Interviewer: The target is a protein-tyrosine-phosphatase from an unclassified Microbacterium.

Target sequence: MNVCFVCFGNVCRSPTAEIIFFELVKEAGLSESIRVTSAGVAAVSGQPLDQGSAATLRRHGYRHLAHSARRFGPHWFDNCDLIMVSDAEVAQHVLDSARTDEERQRVRLLAPDGVPNPWGGDRTAYESAYDSIDRACRELLRSLRPDAAPGALGQA

Starting nanobody, numbered sequentially along the chain: QVQLQESGGGLVQPGGSLRLSCAASGLTSGRNTMSWYRQAPGKERELVATTSSSGSNIQYADSVKGRFTISRDNAKNTVSLQMNSLKPEDTAVYYCNLLLFVGYIILLYWGQGTQVTVSS

Predicted structure:
Amino acid sequence: MNVCFVCFGNVCRSPTAEIIFFELVKEAGLSESIRVTSAGVAAVSGQPLDQGSAATLRRHGYRHLAHSARRFGPHWFDNCDLIMVSDAEVAQHVLDSARTDEERQRVRLLAPDGVPNPWGGDRTAYESAYDSIDRACRELLRSLRPDAAPGALGQA
Amino acid sequence: QVQLQESGGGLVQPGGSLRLSCAASGLTSGRNTMSWYRQAPGKERELVATTSSSGSNIQYADSVKGRFTISRDNAKNTVSLQMNSLKPEDTAVYYCNLLLFVGYIILLYWGQGTQVTVSS
């Protein structure tokens, strides 16, 4: 299963989700079953993880923070079984790229109310985004386990 | 069932104005985004303007900024597009679009479209 996290720039929210979810998958022993990536609908390719997001992840004990921003495009549907979008604006862009109803059905919100973009904000903005993403990633992993309860992340 | 109905299209001279309207029937309460898209012959569909149900997130395509104004009436579940200073390149079928957020699920609805023709 290929899970892709998508935000606007691929420097704050989606790489934070990728880093968190990758470690959760690894800790659960699911690395051979679940692959994790991220992209941004307006990403500038090659940009590193935002310094505010990097600092936040370090405070929470994450050490492997290498990241290179990737631009989301229609071909991402070919390699992604589930696309987790950070907010309504990103959802609009991703769904515009979808070519079929099947591709549209792979798109889900990362969190029910979205995750506010912390870029340019203070430490509280980055910690709030982190807490929302961490909660969302834990719930996502729970829903993807073979014995998950029906409807944990809605229907496809 | 949610259904979207556009109205207000027509033929107008360059520099003229039109007001498009889209009514959403069957829409229950919930967080959503209503948008206007357009598609000219031989071109891909493009986003024109968008607004959230809170009204706080309004965005426009660069080609229409300062000329078009999106507004919505949440009591009537209606979105409108005031189009001023119309140009021949604004000629297209205009589609109403709704994204409805139900937990993690994103439901997508389209209207049938209304033709706007800007010609002398």
């Amino acid at each position: 299963m290929n899970v892709c996290f998508v935000c606007f720039g691929n420097v704050c929210r989606s790489p934070t989700a990728e880093i968190i979810f990758f470690e959760l998958v690894k800790e659960a022993g699911l690395s051979e079953s679940i692959r994790v990536t991220s992209a941004g609908v307006a990403a500038v390719s090659g940009q590193p993880l935002d310094q505010g997001s990097a600092a936040t992840l370090r405070r929470h004990g994450y050490r492997h923070l290498a990241h290179s921003a990737r631009r989301f495009g229609p071909h991402w549907f070919d390699n992604c079984d589930l696309i987790m979008v950070s907010d309504a604006e990103v959802a609009q862009h991703v769904l515009d790229s979808a070519r079929t109803d099947e591709e549209r059905q792979r798109v889900r919100l990362l969190a029910p109310d979205g995750v506010p973009n912390p870029w340019g904000g203070d430490r509280t903005a980055y910690e709030s985004a982190y807490d929302s993403i961490d909660r969302a990633c834990r719930e996502l992993l729970r829903s993807l386990r073979p014995d998950a309860a029906p409807g944990a992340l809605g229907q496809a | 069932q949610v259904q979207l109905q556009e109205s207000g299209g027509g033929l107008v001279q360059p520099g003229g104005s039109l007001r498009l309207s889209c009514a959403a029937s069957g829409l229950t309460s919930g967080r959503n985004t209503m948008s206007w898209y357009r598609q000219a012959p031989g071109k891909e569909r493009e986003l024109v303007a968008t607004t959230s149900s809170s009204g706080s997130n309004i965005q426009y395509a660069d080609s229409v900024k300062g000329r078009f104004t999106i507004s919505r009436d949440n009591a009537k579940n209606t979105v409108s597009l005031q189009m001023n200073s119309l140009k021949p390149e604004d000629t297209a079928v205009y589609y109403c679009n709704l994204l409805l957020f139900v937990g993690y699920i994103i439901l997508l609805y389209w209207g049938q479209g209304t033709q706007v023709t800007v010609s002398s």

Designer: All structures and binding outcomes here are computer predictions rather than measurements.

Interviewer: If the first trial makes I106V in the binder's CDR3, does binding suffer?

Designer: No, predicted binding holds steady. Isoleucine lies against target V107, R108 and L109, while the shorter valine touches A91, L95 and L109. Binder R31 gains a salt bridge to target D113, but binder Y37 loses its hydrogen bonds to target Q92 and D96. The starting design remains the baseline.

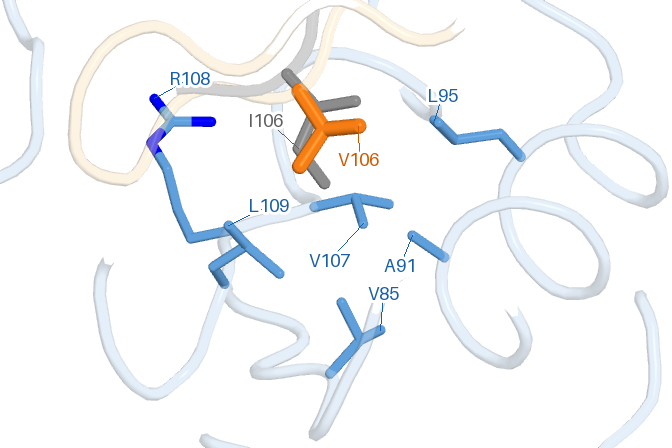
I106V near target A91, L95 and L109, with the old side chain gray, the new one orange and the target's residues blue. The close-ups each come from a single predicted structure, whose polar contacts are dashed; the description keeps to bonds found in a majority of the models.

Interviewer: Is the R31Y version, changed in CDR1, a better binder than the baseline?

Designer: No, it is predicted to be poorer. Arginine hydrogen-bonds to the backbone of target P112 and rests against D113. The tyrosine variant has no reliable placement, so the cause is uncertain.

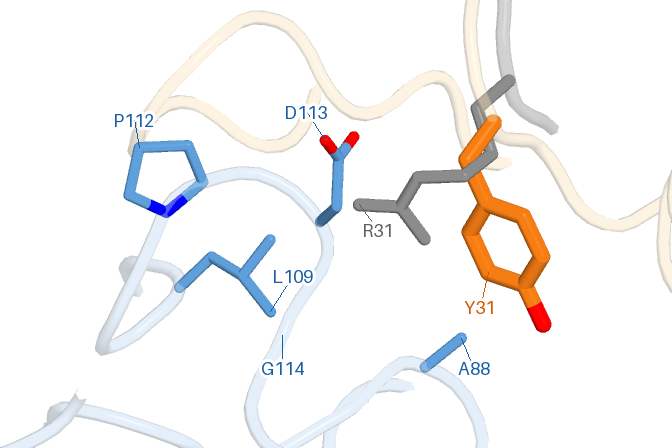
R31Y near target P112 and D113.

Interviewer: Should Y104P in CDR3 be avoided?

Designer: On this baseline, yes: predicted binding drops sharply. Tyrosine pairs backbones with target L109, hydrogen-bonds to E139 and touches L110, A111, P112 and L153. Proline probably cannot cover that surface, though its position is unresolved.

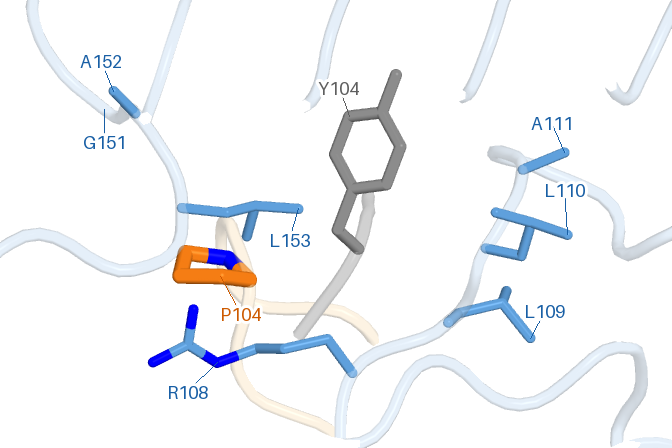
Y104P near target L109, L110 and L153.

Interviewer: True or false: S35N+L99F+Y104W strengthens binding.

Designer: False; predicted binding gets much weaker. Binder S35 in CDR1 hydrogen-bonds to target Q92, and binder L99 in CDR3 meets the target helix at A91, Q92 and L95. All three replacements are larger, so crowding is plausible, but no dependable pose shows it.

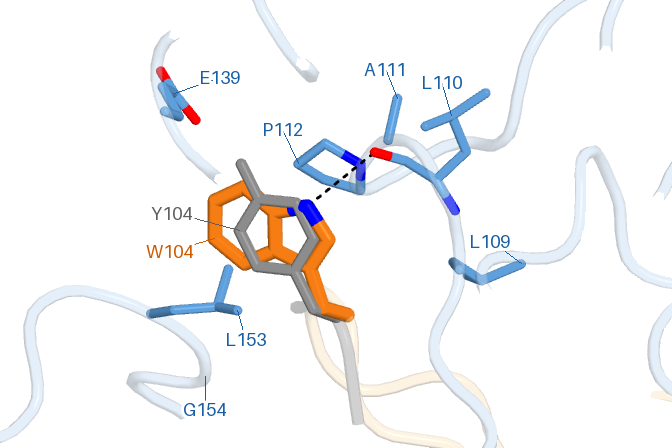
Y104W near target L110, P112 and E139.

Interviewer: Does R31Y+F101L+I106V help or hurt?

Designer: It hurts predicted binding badly. R31Y is already unfavorable alone, and replacing F101 in CDR3 removes a ring that rests on target A88 and L109. The new contacts are unknown, and the blame cannot be divided.

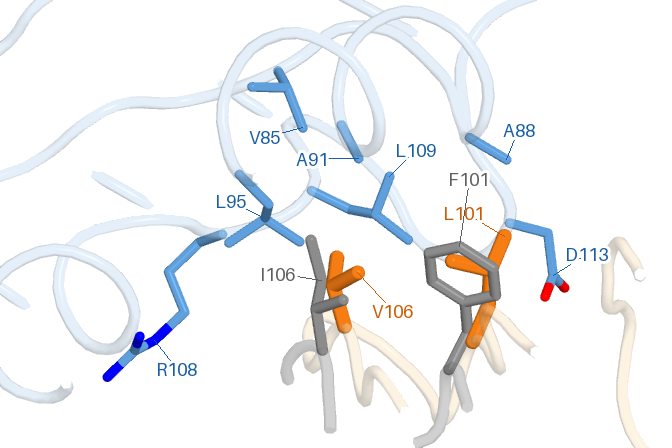
I106V and F101L near target A88, L95 and L109.

Interviewer: If R31F is made, does binding suffer?

Designer: Yes, predicted binding suffers, again without a trustworthy pose. Like tyrosine, phenylalanine gives up the positive charge beside target D113, which may matter on this baseline.

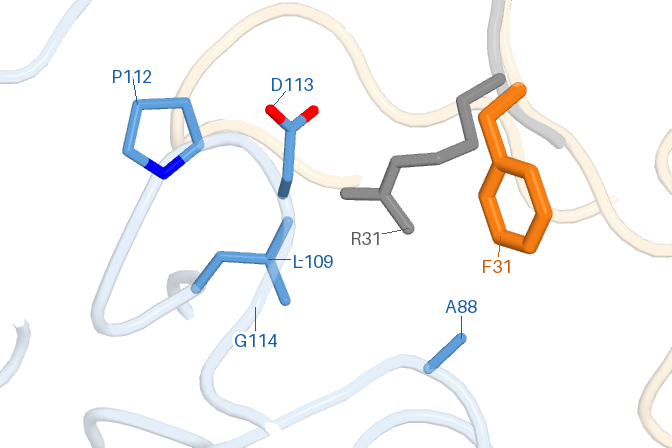
R31F near target P112 and D113.

Interviewer: Does the S35R+Y104E+I105V version bind better than the baseline?

Designer: No, it is predicted to be far poorer, and its placement is unclear. A long arginine replaces the binder's small partner for target Q92, an acid replaces the ring beside target E139, and binder I105, which touches target R108, shrinks. Any of these could contribute.

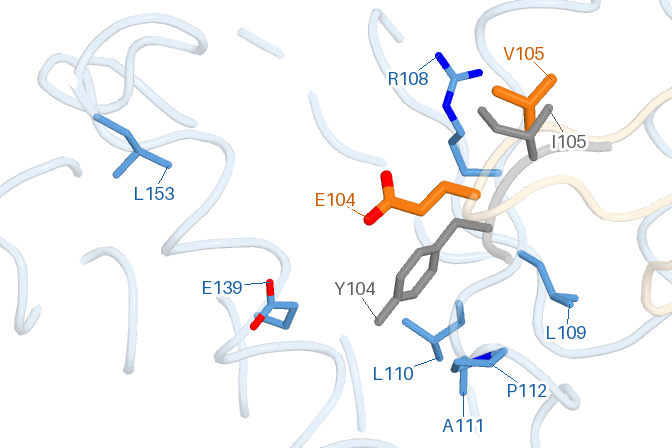
Y104E and I105V near target R108, L110 and E139.

Interviewer: Should R31Y+G103Y+Y104P be avoided?

Designer: No, it greatly boosts predicted binding and becomes the baseline. In CDR3, G103 only grazes target L109 and P112, whereas Y103 lies along L109 through P112 and hydrogen-bonds to the backbone of L110. Binder P104 keeps the backbone bond with target L109 and touches R108 and L153. Binder Y31 now hydrogen-bonds to the backbone of target A88 and contacts A88, L109 and D113.

Two of these mutations are unfavorable alone, so context matters. Y103 seems to take over the surface Y104 covered, but G103Y is not tested by itself.

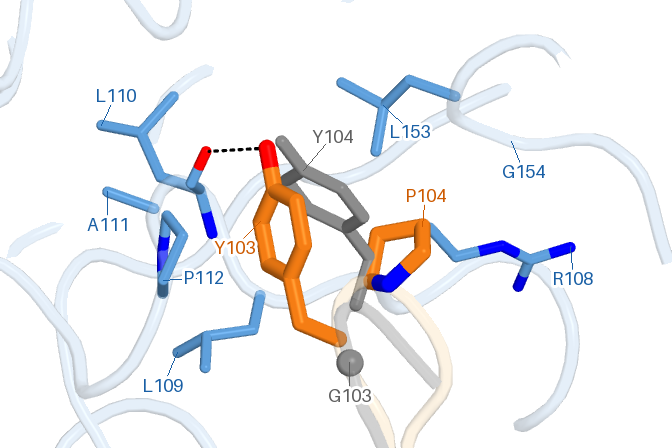
Y104P and G103Y near target L109, L110, A111 and P112.

Interviewer: True or false: the reversal P104Y strengthens binding.

Designer: False; predicted binding becomes much weaker, with no settled pose. So proline matters in this setting. It may hold the loop in shape, or two adjacent tyrosines may compete for one patch.

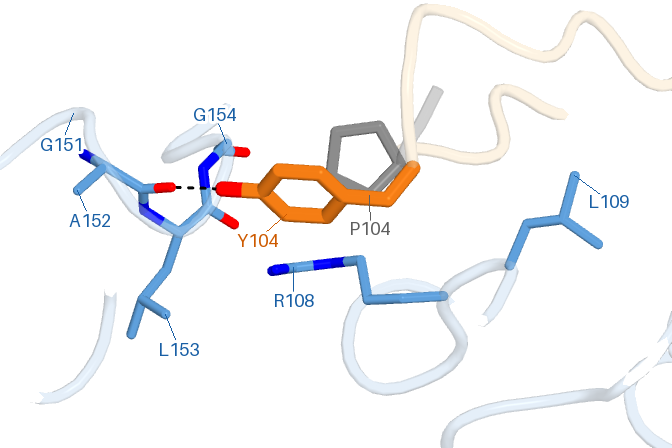
P104Y near target R108, L109 and L153.

Interviewer: Does L108E in CDR3 help or hurt?

Designer: It helps in the prediction and is carried forward. Leucine hardly reaches target R104, while glutamate forms a salt bridge with it. Pairing opposite charges probably outweighs the contact binder L99 loses with target A91.

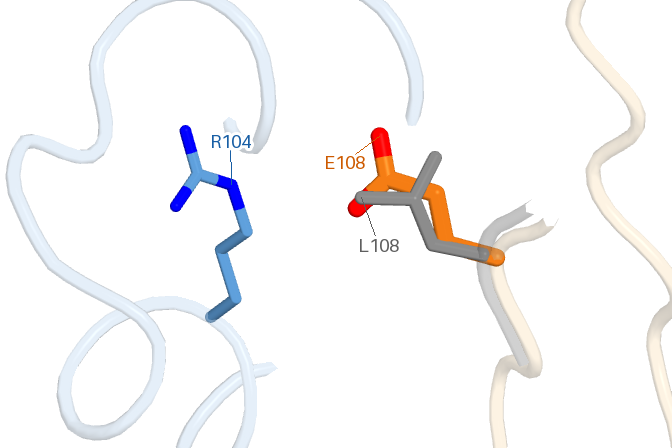
L108E beside target R104.

Interviewer: If I106V is made on this baseline, does binding suffer?

Designer: No, predicted binding stays about level, and the baseline stands. Both side chains touch target V107 and R108, so the extra carbon appears dispensable, although binder P104 loses touch with target L153.

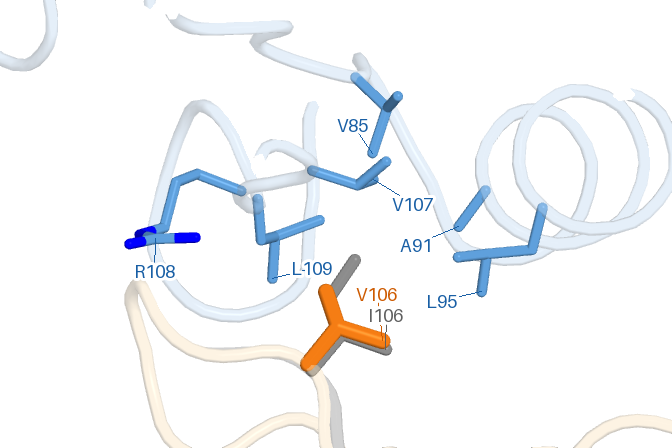
I106V near target V107 and R108.

Interviewer: Is the S54G+I58T+I105L version a better binder than the baseline?

Designer: No, it is predicted to be much poorer. Positions 54 and 58 in CDR2 make no lasting target contact before or after, and binder 105 still touches target R108. However, binder Y31 loses its hydrogen bond to target A88 and its contacts with L109 and D113. That suggests an indirect shift, which no single mutation can be blamed for.

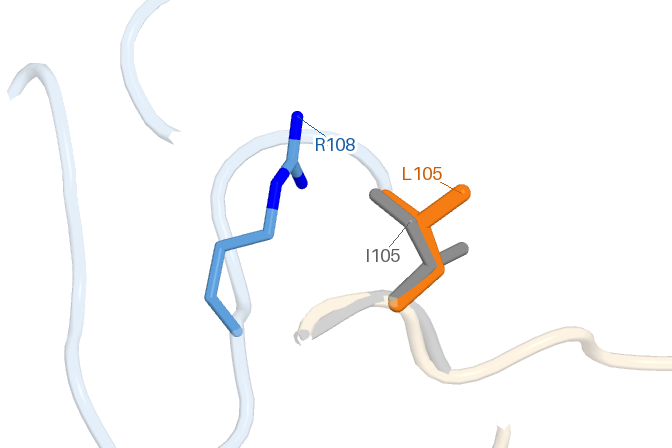
I105L beside target R108.

Interviewer: Should Q59K+P104M+E108D be avoided?

Designer: Yes, predicted binding falls steeply. In CDR2, residue 59 trades a hydrogen bond to target E89 for one to H93. Binder M104 keeps the backbone bond with target L109 but leans onto A111 and P112 instead of R108 and L153. Binder D108 retains the salt bridge. Binder Y31 again loses the same contacts, which may account for the drop.

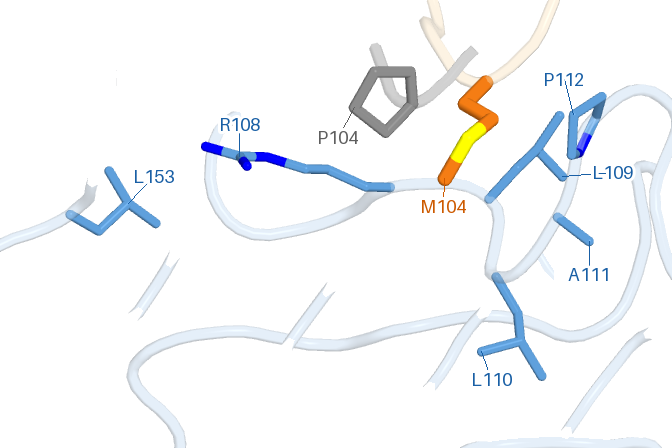
P104M near target L109, A111 and P112.

Interviewer: True or false: Y103G+P104Y+E108S strengthens binding.

Designer: False; predicted binding is far weaker, and the pose is uncertain. This undoes the tyrosine-proline pair along target L109 through P112 and removes the charge facing target R104. P104Y alone is already very costly on the earlier baseline.

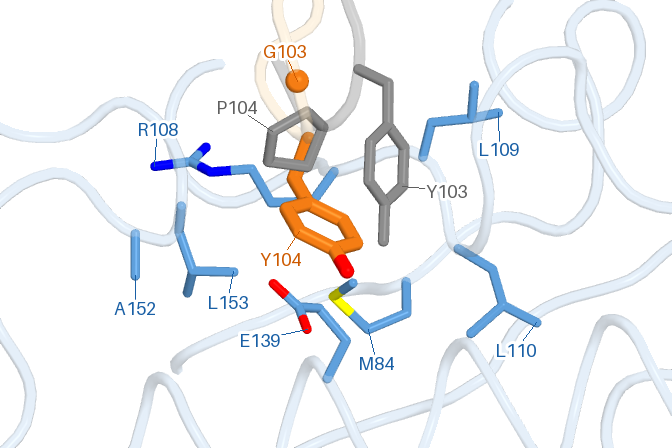
P104Y and Y103G near target R108, L109 and L110.

Interviewer: Does L100V in CDR3 help or hurt?

Designer: Neither, according to the prediction, so it is not kept. Both leucine and valine lack steady target contact here, which probably explains the tolerance.

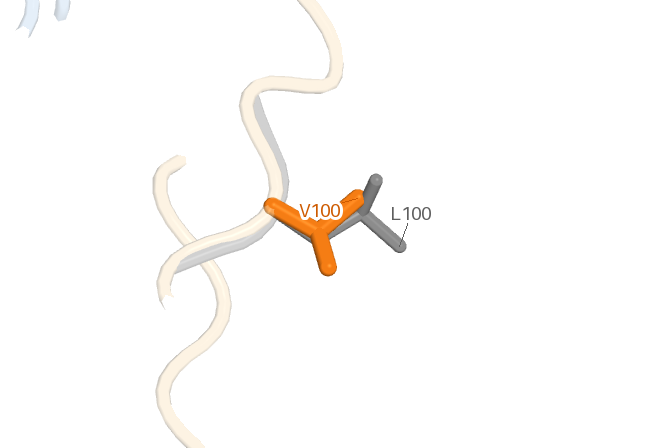
L100V, with no target residue close enough to draw.

Interviewer: If T33L+S52A+I106V is made, does binding suffer?

Designer: No, predicted binding improves, and this becomes the baseline. In CDR1, T33 hydrogen-bonds to target Q92, whereas L33 nestles against A88 and Q92. Framework L47 also comes to touch target Q92. Position 52 in CDR2 has no consistent contact either way, and binder V106 stays on target V107 and R108. With I106V neutral alone, added nonpolar packing from L33 is a plausible explanation, but it is not separated from S52A.

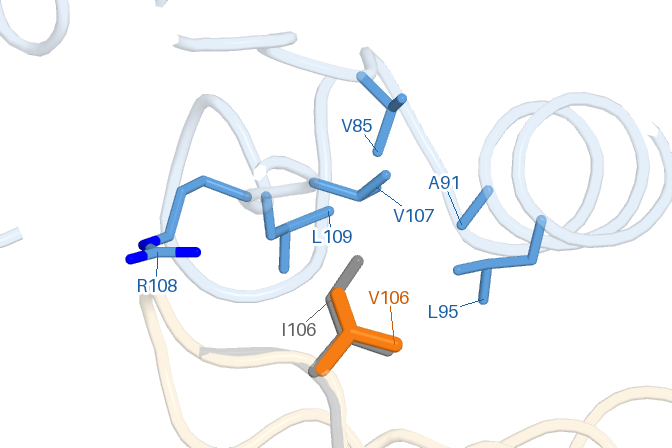
I106V near target L95, V107 and R108.

Interviewer: Is the T50N version, changed in CDR2, a better binder than the baseline?

Designer: Yes, it is predicted to be better and is carried forward. Both threonine and asparagine hydrogen-bond to target Q92, and binder E108 loses its salt bridge to target R104. The amide may fit Q92 better, but the contacts do not explain the gain.

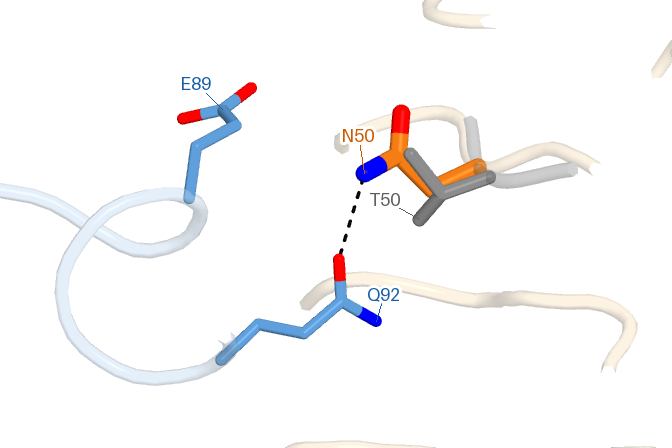
T50N near target E89 and Q92.

Interviewer: Should F101Y+Y103G+I105E be avoided?

Designer: Yes, predicted binding drops heavily, with no convincing pose. It adds a hydroxyl to the ring against target A88, A91 and L109, strips the ring from L109 through P112, and puts an acid beside R108. Losing nonpolar packing is a likely cause, though the effects are entangled.

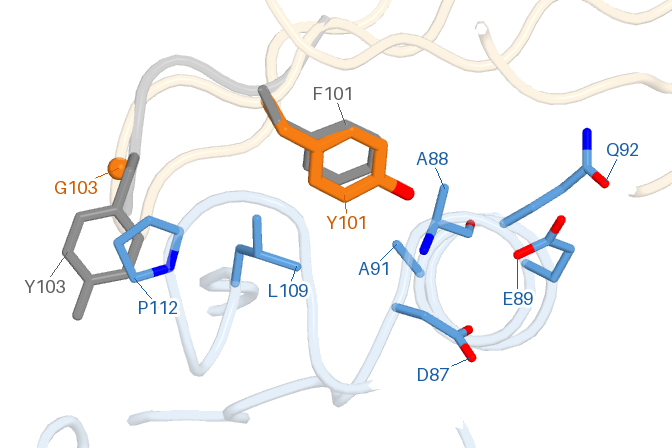
Y103G and F101Y laid onto the earlier design's pose, near target A88, A91, L109 and P112.

Interviewer: Which design is best overall?

Designer: The one carrying R31Y+T33L+T50N+S52A+G103Y+Y104P+I106V+L108E. It has a confidently modelled interface and is predicted to bind far better than the start.

Its sequence is: QVQLQESGGGLVQPGGSLRLSCAASGLTSGYNLMSWYRQAPGKERELVANTASSGSNIQYADSVKGRFTISRDNAKNTVSLQMNSLKPEDTAVYYCNLLLFVYPIVLEYWGQGTQVTVSS

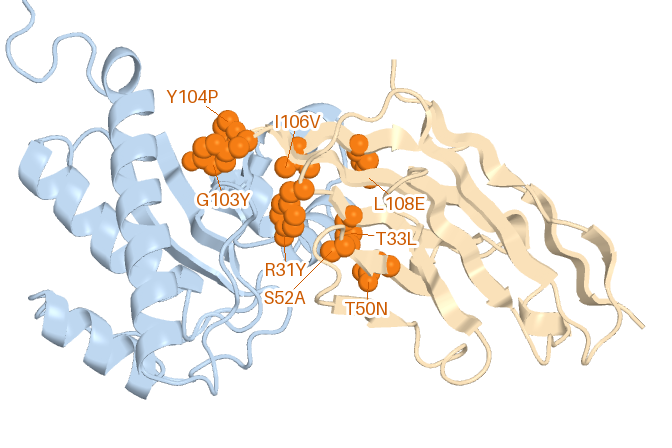
The final complex, with the target pale blue, the binder pale orange and side chains that differ from the start as orange spheres.

Interviewer: What does this target want from a binder?

Designer: The predictions favor covering two neighboring surfaces. On the target's helical face from A88 to D96, they favor polar partners for Q92 at binder S35, Y37 and N50, with Y37 also bonding to D96. Nonpolar L33, L99 and F101 pack around them.

Along the target's strand and loop from V107 to D113, they favor binder Y103 and P104 together, each bonding to the target's backbone, followed by branched nonpolar residues at 105 and 106. Binder Y31 spans both surfaces, but is favored only in the company of that pair. Glutamate at binder 108 helps when introduced, though it ends up without its salt bridge and near the like charge of target D96.

The predictions argue against breaking up the tyrosine-proline pair, installing Y31 or P104 alone, and combinations that pull Y31 off the target. Valine appears tolerated at binder 100 and 106.